# Designing a minibinder against a Raoultella pilus chaperone

The binder covers a patch of β-strands and adjoining loops on the fimbria/pilus periplasmic chaperone of Raoultella planticola, where hydrophobic and aromatic side chains lie among lysines. The binder is helical and 94 residues long. All structures and binding effects described here come from computation, not measurement.

Target sequence: MSQIRISSKINSLFFTLILCLFFGKLAHADIAIDPIHIELGGAESKTQVKLYNNSNDEYVYRSGIIRRQVNGKFDKESKLYLIYPPIGLLKSNSNVELGVVKMKGSIHRVNEKIYLYIQLIPKREEALSEDLVINLTTTILVEIKRKE

Starting binder: LNLKSKNPEMNEELAKKIEKGFEENGIKDEKAKKKIVEKFNELIELEVKYKDGKVKFDKFLDEKADILDDIEDLGLDYDIAFEVYEVIHIYIHQ

Predicted complex (target, then binder):
Amino acid sequence: MSQIRISSKINSLFFTLILCLFFGKLAHADIAIDPIHIELGGAESKTQVKLYNNSNDEYVYRSGIIRRQVNGKFDKESKLYLIYPPIGLLKSNSNVELGVVKMKGSIHRVNEKIYLYIQLIPKREEALSEDLVINLTTTILVEIKRKE
Amino acid sequence: LNLKSKNPEMNEELAKKIEKGFEENGIKDEKAKKKIVEKFNELIELEVKYKDGKVKFDKFLDEKADILDDIEDLGLDYDIAFEVYEVIHIYIHQ
Repeated sequence: MSQIRISSKINSLFFTLILCLFFGKLAHADIAIDPIHIELGGAESKTQVKLYNNSNDEYVYRSGIIRRQVNGKFDKESKLYLIYPPIGLLKSNSNVELGVVKMKGSIHRVNEKIYLYIQLIPKREEALSEDLVINLTTTILVEIKRKE
Repeated sequence: LNLKSKNPEMNEELAKKIEKGFEENGIKDEKAKKKIVEKFNELIELEVKYKDGKVKFDKFLDEKADILDDIEDLGLDYDIAFEVYEVIHIYIHQ
């Protein structure tokens, strides 16, 4: 009795682990960014992020920096950080690297929320009508946290 | 404006954006204008060097940030300088 129950539990756990690994692969996103968090400051003034396109679609990407103030308003691009490249092509089933640099003499205050934004604009290859163009855009925001 | 790209179309578009920026930021001092144009010429040269593989990415980022800081210190708003930099990037990497 106990020997059979122990063997059954071990087999069930092993099947569960295999199933979790299988489903983990299915949770793959079409567009991904790595890393998903950024910390800059002190000796770490630069970093790189990768933007992945795991789809068959092509995109134009536009990148920049945006600030959310304590009062909730968004400013235009912040001078705290530089992102490069500012624009480019994200080919199907490809990736690109983006550089993020803390600007010298800039002060990232504790209450400031600073984001890297990446706007993805589908590249139109079959515009069937000049009267109807649908442009579905996606924006990815990655917080840039100040490092103490 | 004495812009030093070899592409006259690029130089014309850059000049229009830079002159608009001078007007919007109230920059009237001709010495400051000349210094700002010199800094944009440095950006153009840096972008070409990077495209040609003559400077590594880490150094390229540091130098670009320094030049953009210098432009802001000379009085041109960062948002405007960034728009001009976008045009430089597009033309050189087309």

Each candidate adds mutations to the current lead, initially the starting binder, and is compared with it.

## Phe60Ile

Problem: Binder Phe60, in helix 3, rests against target Tyr84. What happens with isoleucine there?

Solution: Predicted affinity decreases, and the lead stays. No reliable binding mode emerges, but a branched aliphatic side chain may cover the tyrosine less well than a flat ring.

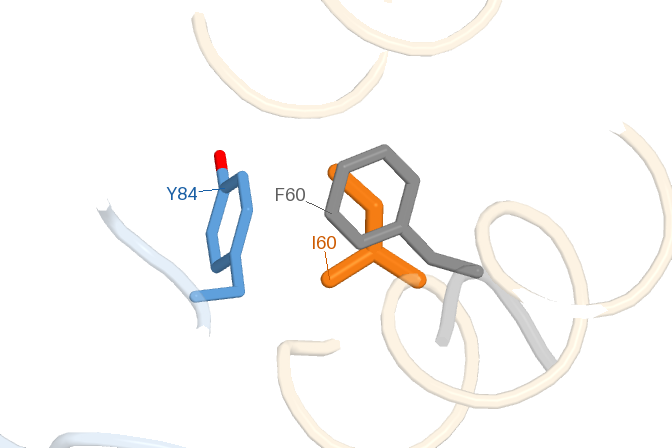
Phe60Ile beside target Tyr84, with the old side chain gray, the new one orange and target residues blue. Here and below, any dashes link polar atoms that lie close in one sampled model; the text follows the consensus of the predictions, so the two can differ.

## Glu47Phe/His89Ile

Problem: Binder Glu47 (helix 2) and His89 (helix 4) both hydrogen-bond to target Tyr84. His89 also touches target Pro85 and Pro86 and bonds to the Ile87 backbone. Can hydrophobic residues replace both?

Solution: The candidate underperforms in silico and is dropped. Its placement is uncertain. Neither new side chain can hydrogen-bond, which may matter, though their effects cannot be separated.

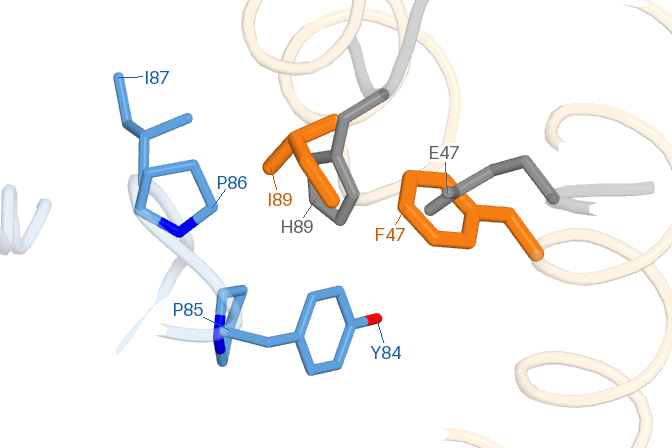
Glu47Phe/His89Ile with target Tyr84, Pro85, Pro86 and Ile87.

## Tyr50Glu

Problem: Binder Tyr50, in helix 2, also leans on target Tyr84. How does glutamate fare?

Solution: The modelled interaction gets weaker, so Tyr50 stays. The complex is too uncertain to inspect, but a charged carboxylate is probably a poor substitute for aromatic contact.

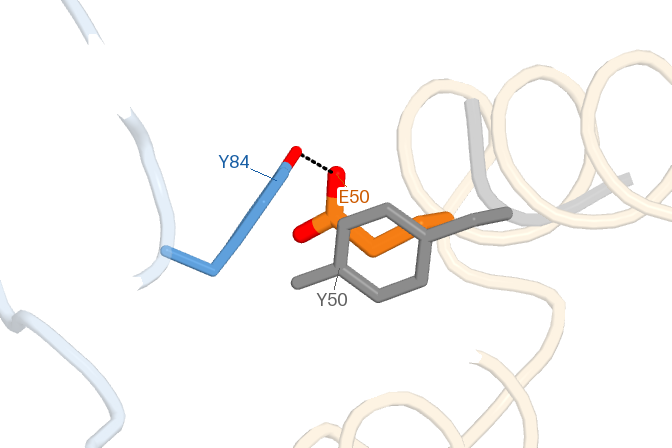
Tyr50Glu beside target Tyr84.

## Asp58Ser/His89Phe

Problem: Binder Asp58, in helix 3, touches target Lys46, while His89 makes polar and nonpolar contacts along target Tyr84 to Ile87. What do serine and phenylalanine do?

Solution: This candidate is expected to be a stronger binder and becomes the current lead. Ser58 hydrogen-bonds to target Lys46. Phe89 lies against target Tyr84, Pro85, Pro86 and Ile87, while binder Ile90 loses contact with Ile87. This largely nonpolar stretch may suit a phenyl ring, but either mutation could be responsible.

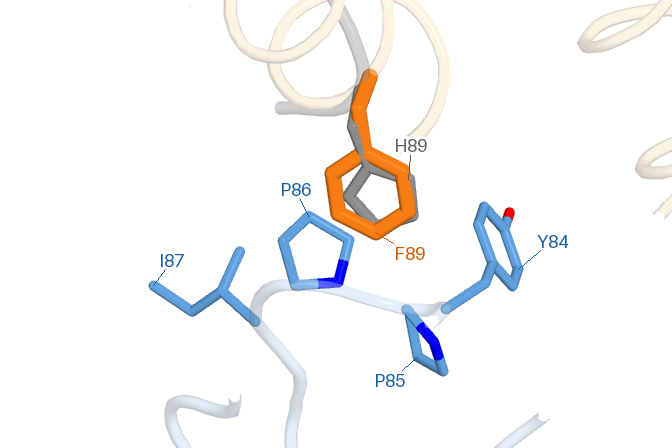
His89Phe with target Tyr84, Pro85, Pro86 and Ile87.

## Ala65Tyr/Asp66Gln

Problem: In helix 3, binder Ala65 touches target Met103, and Asp66 forms a salt bridge with target Lys104. What follows from enlarging one and neutralizing the other?

Solution: The modelled interface deteriorates sharply, and the pair is discarded. No dependable complex is predicted. Tyrosine may crowd the space that alanine fits, and glutamine cannot keep the salt bridge.

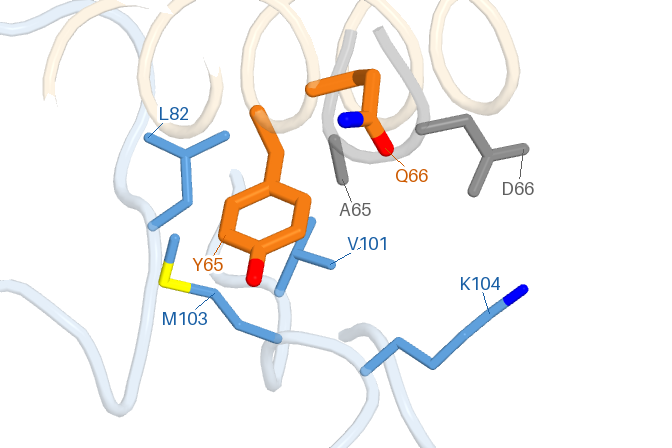
Ala65Tyr/Asp66Gln near target Leu82, Val101, Met103 and Lys104.

## Ala65Leu/Tyr78Phe

Problem: Binder Ala65 meets target Met103, and binder Tyr78, in helix 4, lies against target Lys79. How do more hydrophobic replacements fare?

Solution: Predicted affinity decreases steeply, and the lead is unchanged. The binder has no trustworthy placement. Crowding at position 65 is plausible, although the lost tyrosine hydroxyl could contribute.

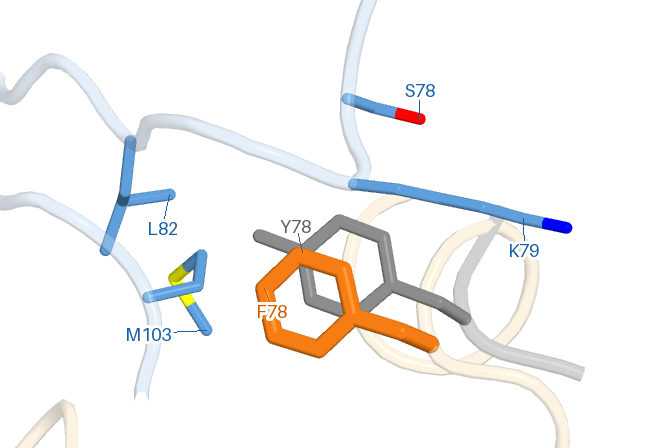
Tyr78Phe near target Ser78, Lys79, Leu82 and Met103.

## Phe57Leu/Asp66Glu

Problem: Binder Phe57, in helix 3, spans target Gln48, Tyr84 and Gly99, while Asp66 pairs with target Lys104. Do these conservative swaps matter?

Solution: The candidate is expected to be a weaker binder and is set aside. Leu57 only grazes target Gln48 and Tyr84, and Glu66 holds no lasting contact. Binder Tyr78 gains a hydrogen bond to the target Ser78 backbone, apparently too little to offset the reduced coverage and lost salt bridge.

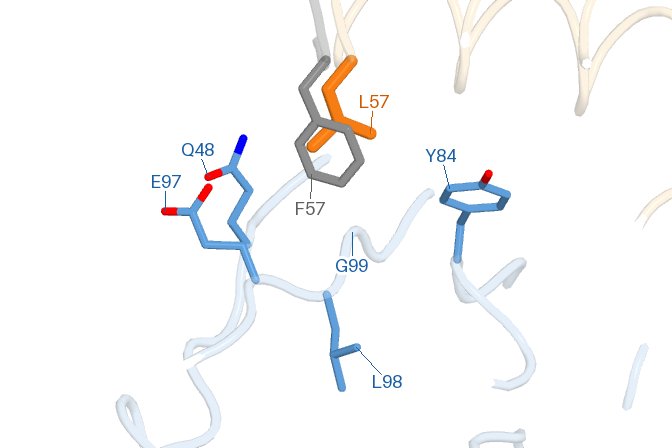
Phe57Leu with target Gln48, Tyr84, Glu97, Leu98 and Gly99.

## Leu14Val/Tyr78Gln

Problem: Binder Leu14, in helix 1, lies outside the interface, while Tyr78 contacts target Lys79. What happens when both shrink?

Solution: The pair outperforms the current lead in silico and replaces it. Val14 stays clear of the target, and Gln78 just brushes target Lys79 and Met103. Binder Asp69 and Asp73 engage target Lys104, while the salt bridges of binder Asp66 and Glu72 disappear. Removing the ring may let this edge settle differently, though Val14 could act indirectly.

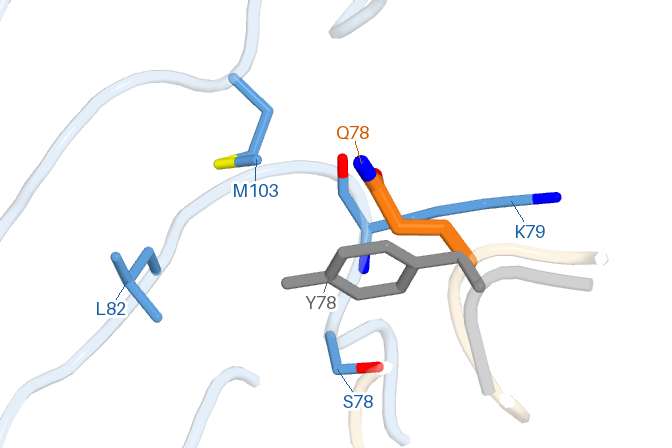
Tyr78Gln near target Ser78, Lys79, Leu82 and Met103.

## Phe89His

Problem: Binder Phe89 covers target Tyr84 through Ile87. What does restoring histidine do?

Solution: The modelled interaction gets weaker, so Phe89 stays. His89 regains its hydrogen bonds but loses nonpolar contact with target Pro85 and Ile87. Binder Glu47 also leaves target Tyr84, and binder Asp73 leaves target Lys104. This single reversal suggests that aromatic coverage here is worth more than histidine's hydrogen bonds.

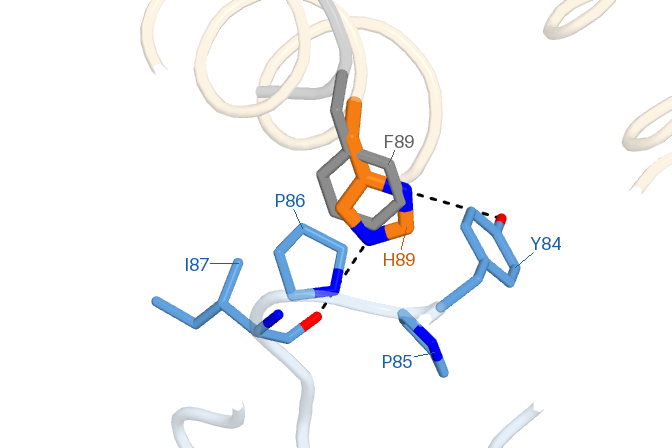
Phe89His with target Tyr84, Pro85, Pro86 and Ile87.

## Lys64Ala

Problem: Binder Lys64, in helix 3, lies against target Leu82 and Tyr84. What does trimming it to alanine do?

Solution: Predicted affinity increases, making this the current lead. Ala64 only skims target Leu82, but binder Gln78, Asp79 and Phe82 gain contacts with target Met103, Lys79 and Tyr81, respectively. Removing a long, charged side chain from a hydrophobic spot probably lets helix 4 fit more closely.

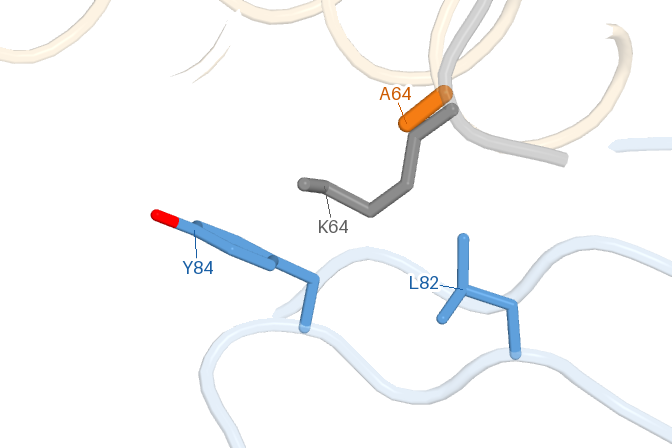
Lys64Ala beside target Leu82 and Tyr84.

## Ala65Asn/Leu68Ile

Problem: Binder Ala65 now touches target Val101 and Met103, and Leu68, a helical turn away, meets target Leu82. How do asparagine and isoleucine fare?

Solution: The candidate is expected to be a much weaker binder and is dropped. Its binding mode is unresolved. Asparagine adds bulk and polarity against nonpolar residues, and isoleucine's branching may fit poorly, so either could be the cause.

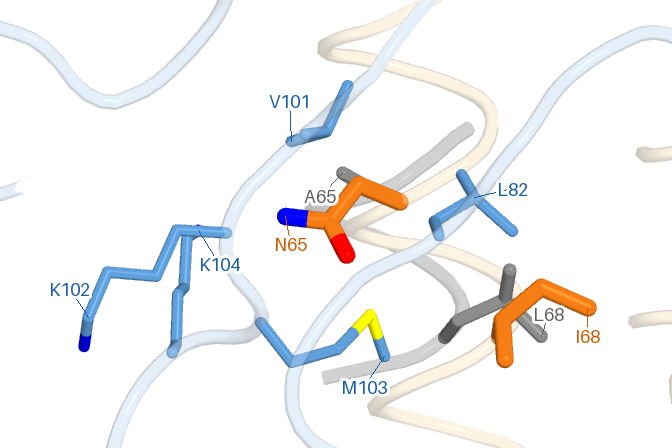
Ala65Asn/Leu68Ile near target Leu82, Val101, Met103 and Lys104.

## Gln78Tyr

Problem: Binder Gln78 rests on target Met103. What happens if tyrosine returns?

Solution: The modelled interface deteriorates, and Gln78 is kept. Tyr78 touches target Lys79 and Met103, and the salt bridges of binder Asp66 and Glu72 return. However, binder Asp73, Asp79 and Phe82 lose contacts with target Lys104, Lys79 and Tyr81, respectively. The ring seems to impose a less favorable arrangement on its neighbors.

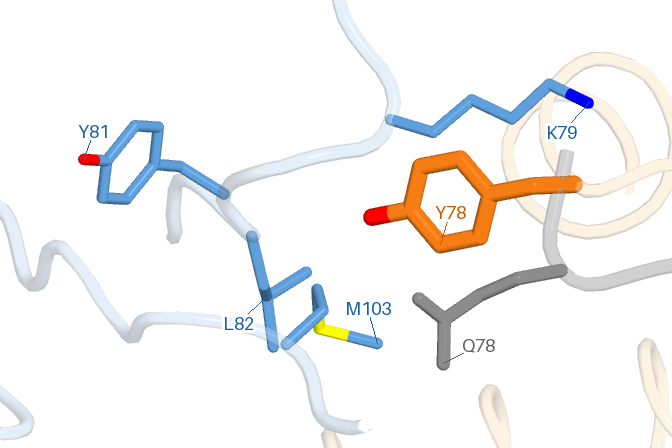
Gln78Tyr with target Lys79, Tyr81, Leu82 and Met103.

## Asp73Val/Asp79Leu

Problem: Binder Asp73 (helix 3) forms a salt bridge with target Lys104, and binder Asp79 (helix 4) touches target Lys79. What if both become hydrophobic?

Solution: Predicted affinity is about the same, and the lead stays. Val73 makes no persistent contact, and Leu79 meets target Glu77. Binder Asp66 takes over the salt bridge to Lys104, which may compensate.

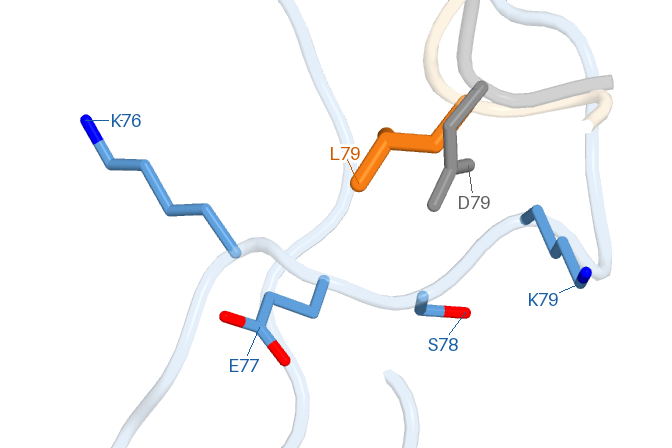
Asp79Leu near target Lys76, Glu77, Ser78 and Lys79.

## Ser58Val/Leu68Met

Problem: Binder Ser58 hydrogen-bonds to target Lys46 through side chain and backbone, while Leu68 touches target Leu82. What do valine and methionine offer?

Solution: The pair underperforms in silico and is not kept. Val58 touches Lys46 without hydrogen bonds, and Met68 leaves Leu82, only just reaching target Met103. Binder Leu61 and Phe82 also lose contact with target Lys46 and Tyr81, respectively. Losses at either site could explain the result.

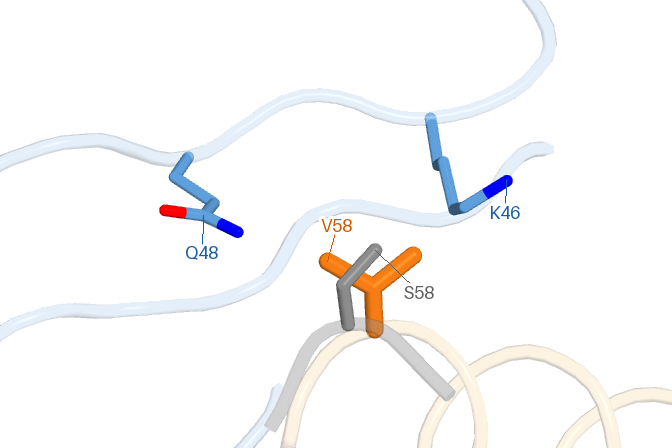
Ser58Val beside target Lys46 and Gln48.

## Glu72Tyr

Problem: Binder Glu72, in helix 3, has no regular partner on the target in the current lead. What does tyrosine do there?

Solution: The modelled interaction is essentially unchanged, so Glu72 remains. Tyr72 merely grazes target Gly105, suggesting that this position is peripheral.

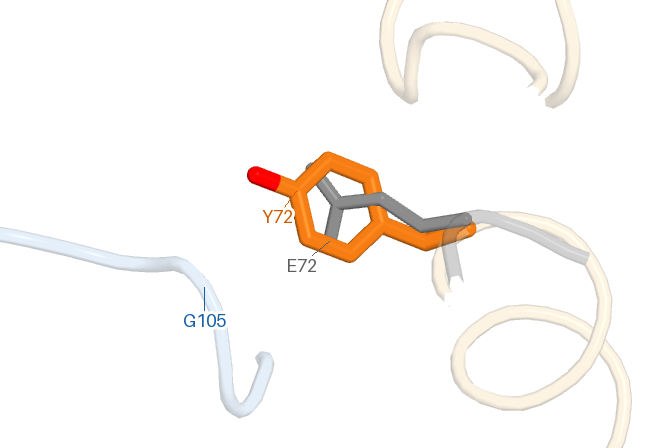
Glu72Tyr near target Gly105.

## What the predictions favor

The best design carries Leu14Val/Asp58Ser/Lys64Ala/Tyr78Gln/His89Phe. It is expected to be a much stronger binder than the starting design, and its interface is modelled with confidence.

Final binder: LNLKSKNPEMNEEVAKKIEKGFEENGIKDEKAKKKIVEKFNELIELEVKYKDGKVKFSKFLDEAADILDDIEDLGLDQDIAFEVYEVIFIYIHQ

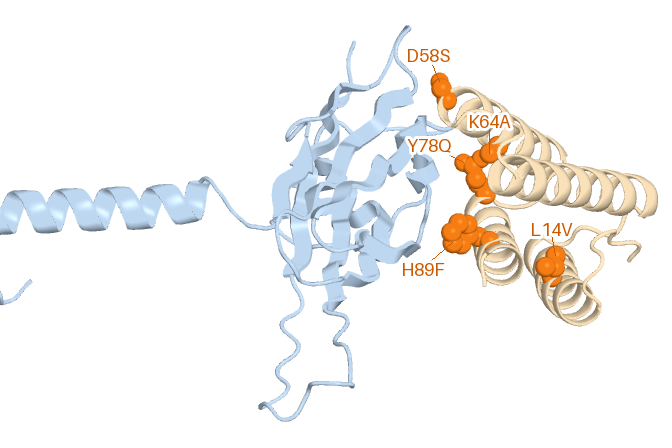
The whole final complex, with the target pale blue, the binder pale orange and side chains that differ from the start as orange spheres.

Target Tyr84 is the center of the predicted interface. The predictions favor surrounding it with binder Tyr50, Phe57, Phe60, Leu61, Tyr85 and Phe89, with Glu47 supplying a hydrogen bond. Single mutations support rings at binder positions 50 and 60, and phenylalanine over histidine at 89.

Near target Leu82, Val101 and Met103, they favor modest side chains: alanine over lysine at binder position 64, and glutamine over tyrosine at 78. Binder Ala65 and Leu68 also look worth keeping. Every larger residue at 65 accompanies a steep predicted loss, though always alongside another mutation.

At the edges, the favored design offers polar partners to the target's lysines: binder Ser58 and Asp62 for Lys46, and binder Asp69 and Asp73 for Lys104. Binder positions 72, 73 and 79 appear more tolerant. The predictions argue for avoiding charged side chains at binder positions 50 and 64, added bulk at 65, and the loss of aromatic rings around target Tyr84.